# Mutating a minibinder against a DUF6984 protein

The target is a DUF6984 domain-containing protein from Bacteroidota.

Target sequence: MAERREVREEELVLVKHLIQLGGENPSDFELPMMVDDYENAVMGSINFTEPEKSPYKGDIVQVVYRDVDRVPVVITLTKNENNEILDMDFWKKDFSKLQQYPKPEDVQIFNNNGLV

Starting binder: RRRRRRRLVTFYPRIFVGEEIFDAVSLADLDGDASDDEIDAIAEEIKEELLPLVREEYPGDQIRATVWYDQ

Co-folded model of the target and the binder:
């Protein structure tokens, strides 16, 4: 199992923004300072809480971001059954590497599973 | 005269196995007037087919799936 790393400022800023967009309060969550990059993923997906700790419960919010190469990225913030932040998942439509990390102003609410 | 008999829908299953992510691509050749509900049902069927196979291969791991699609 890969060692967890310190969360980046840009990741912390984004996750707090996403919690608010999902209609929740960032102060209601204990955000870990140590995160892990998902193995086999190059799009930027990280987990804040180990998946084995508690099962996935549901999505807090989904947003869409257009990377600098014009490819859409769906970002999903999730929580576990303990109501801890589980992960922030990046799905880039062409599976290429995330080129530029999103700023809060670059994302918009995404309301369906189909990518238009 | 035009014929709109088929349309191609691409499904993108994503499987989370513990701290790993596996992405796949699956195509379906559908009726040209297939509804969003029918496409969502196919996405759910894909999850239902994949999850037992993944659970068998990775017993004891936390497993979840999402299926994105492109129209």
């Amino acid at each position: 199992m890969a060692e967890r790393r310190e969360v980046r400022e840009e990741e912390l800023v984004l996750v707090k923004h996403l919690i608010q967009l999902g209609g929740e309060n960032p102060s209601d969550f204990e955000l870990p300072m140590m995160v892990d990059d998902y193995e086999n993923a190059v799009m930027g997906s990280i987990n804040f809480t180990e998946p084995e700790k508690s099962p996935y419960k549901g999505d807090i919010v989904q947003v869409v971001y257009r990377d600098v190469d014009r490819v859409p990225v769906v970002i999903t913030l999730t929580k576990n059954e303990n109501n801890e932040i589980l992960d922030m998942d990046f799905w880039k439509k062409d599976f290429s590497k995330l080129q530029q990390y999103p700023k809060p102003e670059d994302v918009q609410i995404f309301n369906n599973n189909g990518l238009v | 005269r035009r014929r709109r008999r088929r349309r191609l829908v691409t499904f993108y299953p994503r499987i989370f196995v513990g701290e790993e992510i596996f992405d796949a691509v699956s195509l379906a050749d559908l009726d040209g007037d297939a509804s969003d509900d029918e496409i969502d049902a196919i996405a759910e069927e894909i999850k239902e087919e994949l999850l037992p196979l993944v659970r068998e291969e990775y017993p004891g791991d936390q497993i979840r799936a999402t299926v994105w699609y492109d129209q």

Every structure and outcome here is a computed prediction, with nothing measured in a lab.

## 1. Y69W

Would we regret ordering Y69W?

Prediction: No, it improves binding.

Binder Tyr69 packs against target Asn113 and Gly114 and forms a backbone hydrogen bond with Leu115. Tryptophan keeps all this, adds a backbone hydrogen bond to Asn113, and packs against Leu115. Its larger ring probably covers this target loop better. The mutant becomes the incumbent, the design to beat.

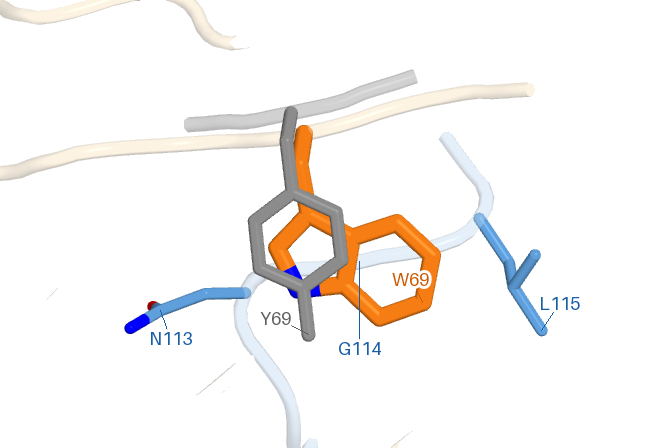
Y69W beside target Asn113, Gly114 and Leu115, with the old side chain gray, the new one orange and target residues blue. These views use one predicted model apiece and draw its polar contacts as dashes; the description keeps to bonds found in a majority of the models.

## 2. Y12A/R14M/F16Y

How would Y12A/R14M/F16Y change the interaction with the target?

Prediction: It would weaken it greatly.

All three lie on the binder's first strand. Tyr12 rests against target Trp91 and Phe95, and Phe16 against Tyr38 and Asp89. Arg14 forms a salt bridge with target Asp89, hydrogen-bonds to the Phe90 backbone and packs against Trp91. The mutant has no reliable modelled placement. Losing a ring and a charge could explain that, but no single mutation can be blamed.

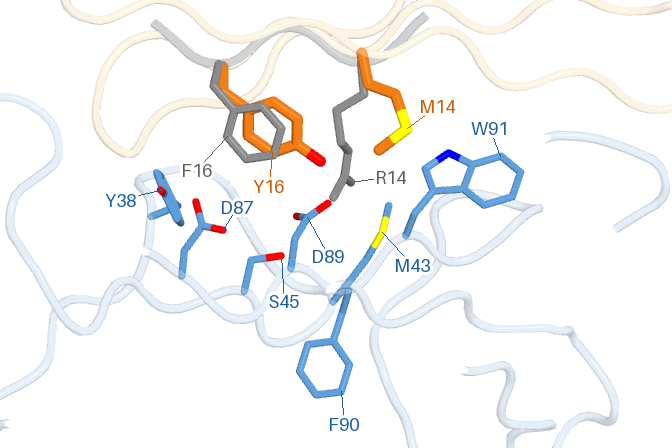
R14M and F16Y, overlaid on the earlier pose, near target Tyr38, Asp89 and Trp91.

## 3. R14M/E19I/D40F

Does R14M/E19I/D40F affect how the binder binds?

Prediction: It seems to, as binding weakens sharply.

Methionine again removes the charge that pairs with target Asp89. Isoleucine replaces binder Glu19, a loop residue that hydrogen-bonds to target Asn47 and the Glu39 backbone. Binder Asp40 only grazes target Asn113. No dependable pose emerges, and R14M, shared with the previous mutant, is a suspect.

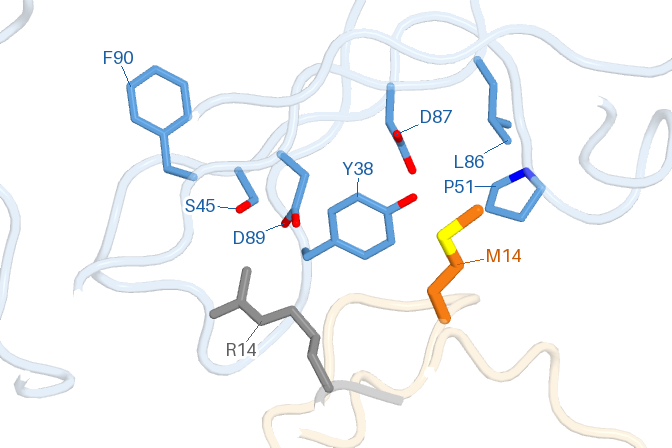
R14M, overlaid on the earlier pose, near target Asp87, Asp89 and Phe90.

## 4. V54A

Is V54A good or bad for binding?

Prediction: Bad, by a wide margin.

Neither valine nor alanine at this position in the binder's helix touches the target consistently. Binder Trp69 stops packing against target Leu115, but that hardly explains so large a drop. Valine may help support the binder's own fold.

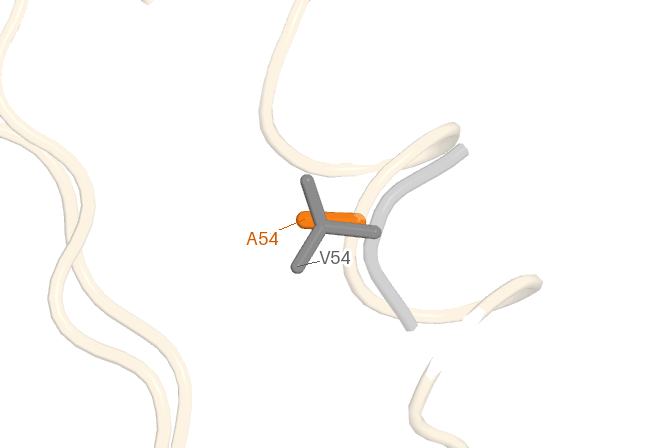
V54A, with no target residue close enough to draw.

## 5. R14E

Does R14E make the binder less effective?

Prediction: Yes, much less effective.

Glutamate puts a negative charge where binder Arg14 pairs with target Asp89, and it cannot donate arginine's hydrogen bond to the Phe90 backbone. The mutant cannot be placed with confidence. This lone mutation suggests that the site depends on arginine's charge and reach, although repulsion could add to the loss.

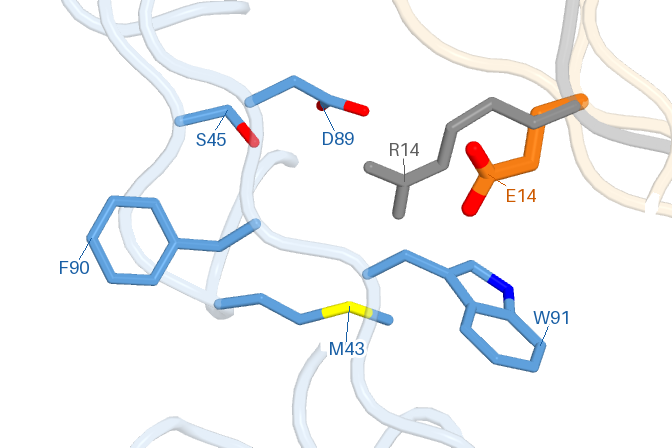
R14E, overlaid on the earlier pose, near target Asp89, Phe90 and Trp91.

## 6. D36L

Would the D36L mutant bind less well than the incumbent?

Prediction: Yes, less well.

Asp36, in the binder's helix, only brushes target Leu115, and leucine finds no lasting contact. Elsewhere, binder Trp69 loses its packing on Leu115, binder Gln62 loses its packing on target Glu52, and binder Glu19 lies near that like charge. The cost may come from a small shift across the interface.

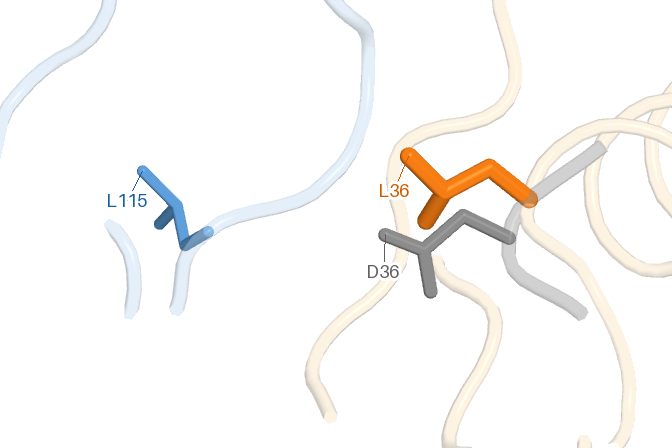
D36L beside target Leu115.

## 7. D23P/Q62A/V67P

Would we regret ordering D23P/Q62A/V67P?

Prediction: Probably, since binding gets far worse.

Binder Asp23 packs against target Phe95, binder Gln62 lies against Pro51, Glu52 and Pro55, and binder Val67 skims Asn113. No convincing complex is modelled. Both prolines land in strands, where their missing backbone NH can disrupt pairing, though shortening Gln62 may also matter.

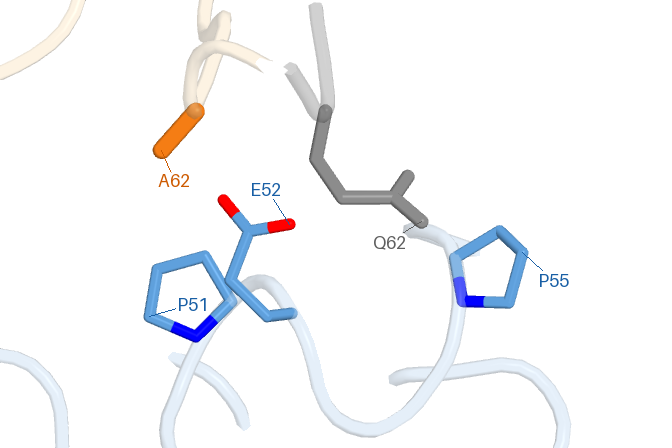
Q62A, overlaid on the earlier pose, near target Pro51, Glu52 and Pro55.

## 8. G18R/D40N/W68Y/D70S

How would G18R/D40N/W68Y/D70S change the interaction?

Prediction: It would strengthen it.

Binder positions 18 and 40 stay at the fringe of the interface. Tyr68 keeps tryptophan's packing on target Val74 and Trp91, gives up Phe110 and Asn113, and gains a hydrogen bond to Thr76. Binder Ser70 loses aspartate's salt bridge with target Lys93 but packs against both Lys93 and Leu115.

Binder Gln71 also gains a backbone hydrogen bond to target Leu115, while Trp69 stops packing there. The credit cannot be divided, and all four mutations enter the new incumbent.

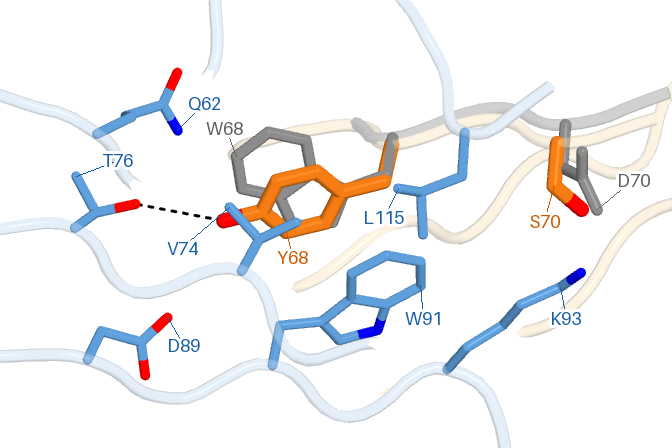
W68Y and D70S among target Val74, Thr76, Trp91, Lys93 and Leu115.

## 9. R14A/F16Y/Q62F

Does R14A/F16Y/Q62F affect binding?

Prediction: It seems to, with binding falling steeply.

Alanine removes the binder's salt bridge to target Asp89, Tyr16 adds a hydroxyl to a ring that packs against target Tyr38, and Phe62 adds bulk where glutamine meets target Pro55. The mutant's position is left uncertain. Losing Arg14 fits the earlier pattern, but the other mutations may contribute.

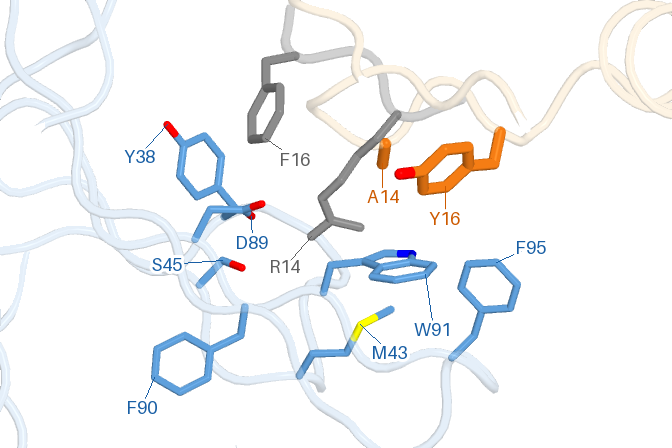
R14A and F16Y, overlaid on the earlier pose, near target Tyr38, Asp89 and Trp91.

## 10. E20V

Is E20V good or bad for binding?

Prediction: Very bad in this incumbent.

Glu20, on the binder's second strand, packs against target Glu39 despite their like charges. Valine should relieve that repulsion and generally suits strands, yet no trustworthy pose results. The contacts do not explain this.

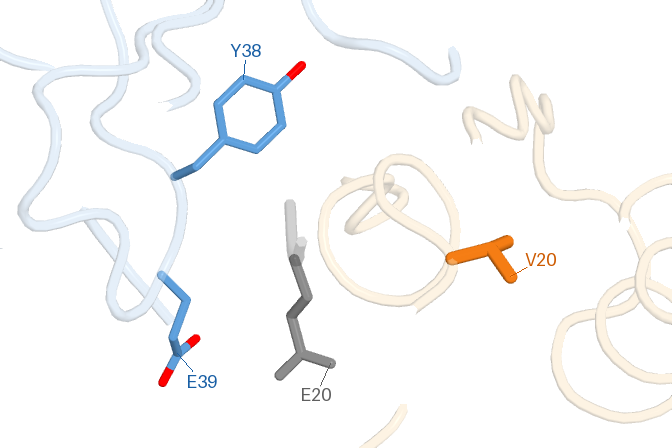
E20V, overlaid on the earlier pose, near target Tyr38 and Glu39.

## 11. Y12F/F16L/Q62A

Does Y12F/F16L/Q62A make the binder less effective?

Prediction: Yes, far less effective.

Binder Tyr12 loses its hydroxyl beside target Trp91 and Phe95, Phe16 loses its ring beside target Tyr38, and Gln62 is cut short beside target Pro55. The mutant has no reliable placement. Several modest losses of fit may add up, or one may dominate.

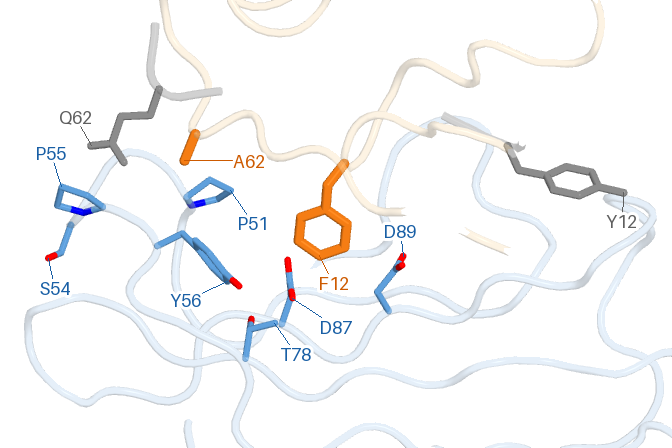
Y12F and Q62A, overlaid on the earlier pose, with target Pro51, Pro55, Tyr56 and Asp89.

## 12. E19T/N40H/R64Q/S70E

Would E19T/N40H/R64Q/S70E bind less well than the incumbent?

Prediction: Yes, much less well.

Binder Arg64 packs against target Tyr56 and forms a salt bridge with Asp87, which neutral glutamine cannot do. That is a plausible cause, but the binder also changes at Glu19 by target Glu39, at peripheral Asn40, and at Ser70 by target Lys93. Without a dependable pose, these effects cannot be separated.

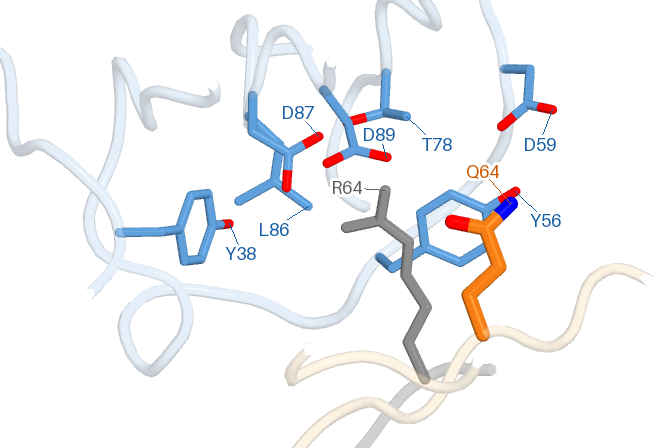
R64Q, overlaid on the earlier pose, near target Tyr56 and Asp87.

## 13. Q62P

Would we regret ordering Q62P?

Prediction: Probably, as binding deteriorates sharply.

Binder Gln62 sits in a loop against target Pro55. With proline, the complex is no longer confidently modelled. Proline both shortens the side chain and restricts the backbone, and either could spoil the loop's fit.

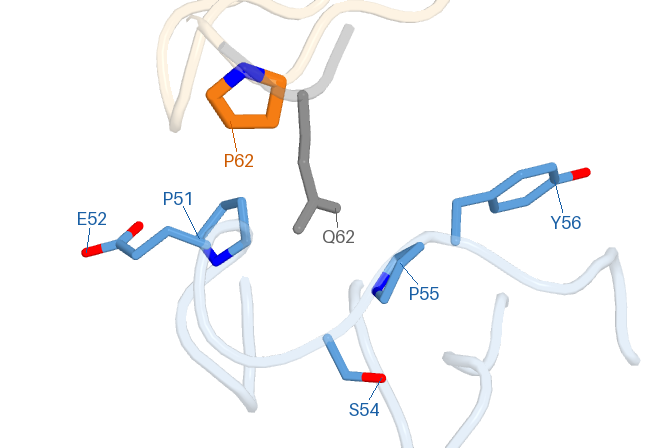
Q62P, overlaid on the earlier pose, near target Pro51, Glu52 and Pro55.

## 14. R18G/E19N/E20V

How would R18G/E19N/E20V change the interaction?

Prediction: It would strengthen it.

Binder position 18 returns to glycine and still makes only glancing contact. Glu19 sits near the like charges of target Asp36 and Glu52. Neutral Asn19 keeps the backbone hydrogen bond to target Glu39, hydrogen-bonds to Asp36, Asn47 and the Asp37 backbone, and packs against Tyr38. Binder Val20 packs against Glu39 without repelling it, and binder Gln62 regains target Pro51 and Glu52.

Removing negative charge plausibly suits this acidic patch. Yet E20V alone was predicted to be very harmful, so its effect evidently depends on its neighbors. All three mutations carry forward.

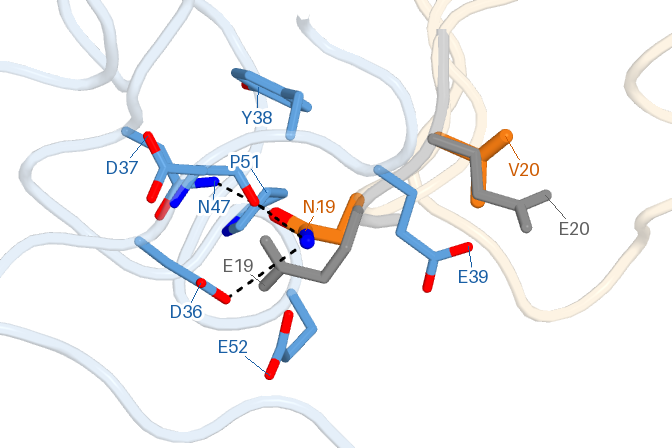
E19N and E20V beside target Asp36, Asp37, Tyr38, Glu39 and Asn47.

## 15. Y68W

Does Y68W affect binding?

Prediction: It seems to, as binding weakens.

Either ring at binder position 68 packs against target Val74 and Trp91, and the mutant even gains a backbone hydrogen bond between binder Ile21 and target Glu39. Tyrosine's earlier bond to target Thr76 is absent from this incumbent, so the contacts leave the preference unexplained. The smaller ring may simply fit better, and Tyr68 stays.

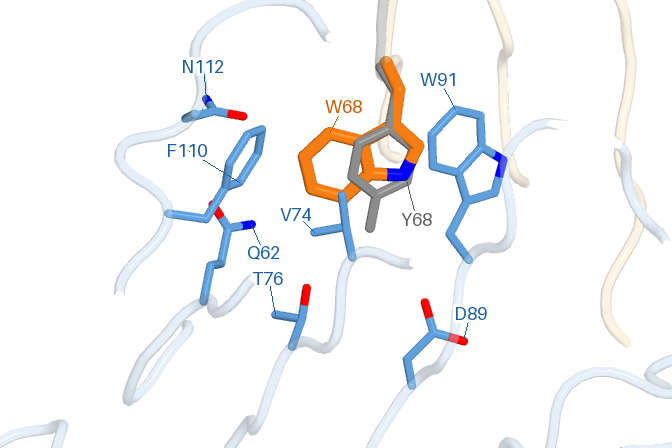
Y68W among target Val74, Thr76 and Trp91.

## 16. N19G

Is N19G good or bad for binding?

Prediction: Neither, as binding is about the same.

Glycine gives up binder Asn19's contacts with target Asp36, Asp37, Tyr38 and Asn47. It keeps the backbone hydrogen bond to Glu39, and binder Ile21 gains one there too. The asparagine side chain thus seems dispensable, perhaps because backbone pairing compensates. The incumbent keeps Asn19.

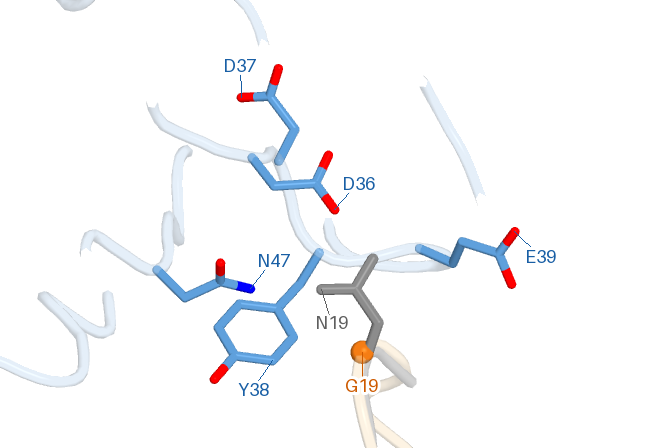
N19G beside target Asp36, Asp37, Tyr38, Glu39 and Asn47.

## What the predictions favor

The best design is mutant 14, which carries E19N/E20V/D40N/W68Y/Y69W/D70S relative to the start. It is predicted to bind far better, with a confidently modelled interface.

Final binder: RRRRRRRLVTFYPRIFVGNVIFDAVSLADLDGDASDDEINAIAEEIKEELLPLVREEYPGDQIRATVYWSQ

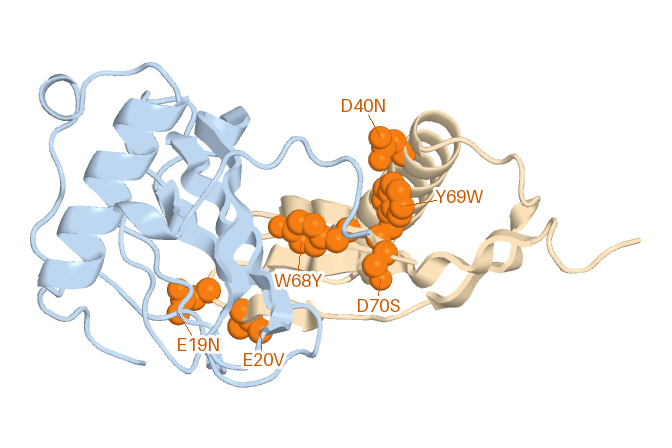
The final complex, with the target pale blue, the binder pale orange and side chains that differ from the start as orange spheres.

The predictions favor positive side chains facing the target's acidic strand: binder Arg14 at target Asp89 and, less directly tested, Arg64 at Asp87. They also favor aromatic packing, with binder Tyr68 against target Val74 and Trp91, and Trp69 along Asn113 to Leu115. Binder Tyr12, against target Trp91 and Phe95, and Phe16, against Tyr38, look worth keeping, though neither was mutated alone.

Near target Asp36 and Glu39, the favored binder loop is uncharged and pairs through its backbone, with asparagine or glycine at 19. Val20 is supported only together with Gly18 and a changed residue 19.

The predictions argue against replacing binder Arg14, putting proline at 62, and probably putting prolines in strands. They also caution against V54A and D36L, since binder residues that make little or no contact with this target can still matter to the modelled fit.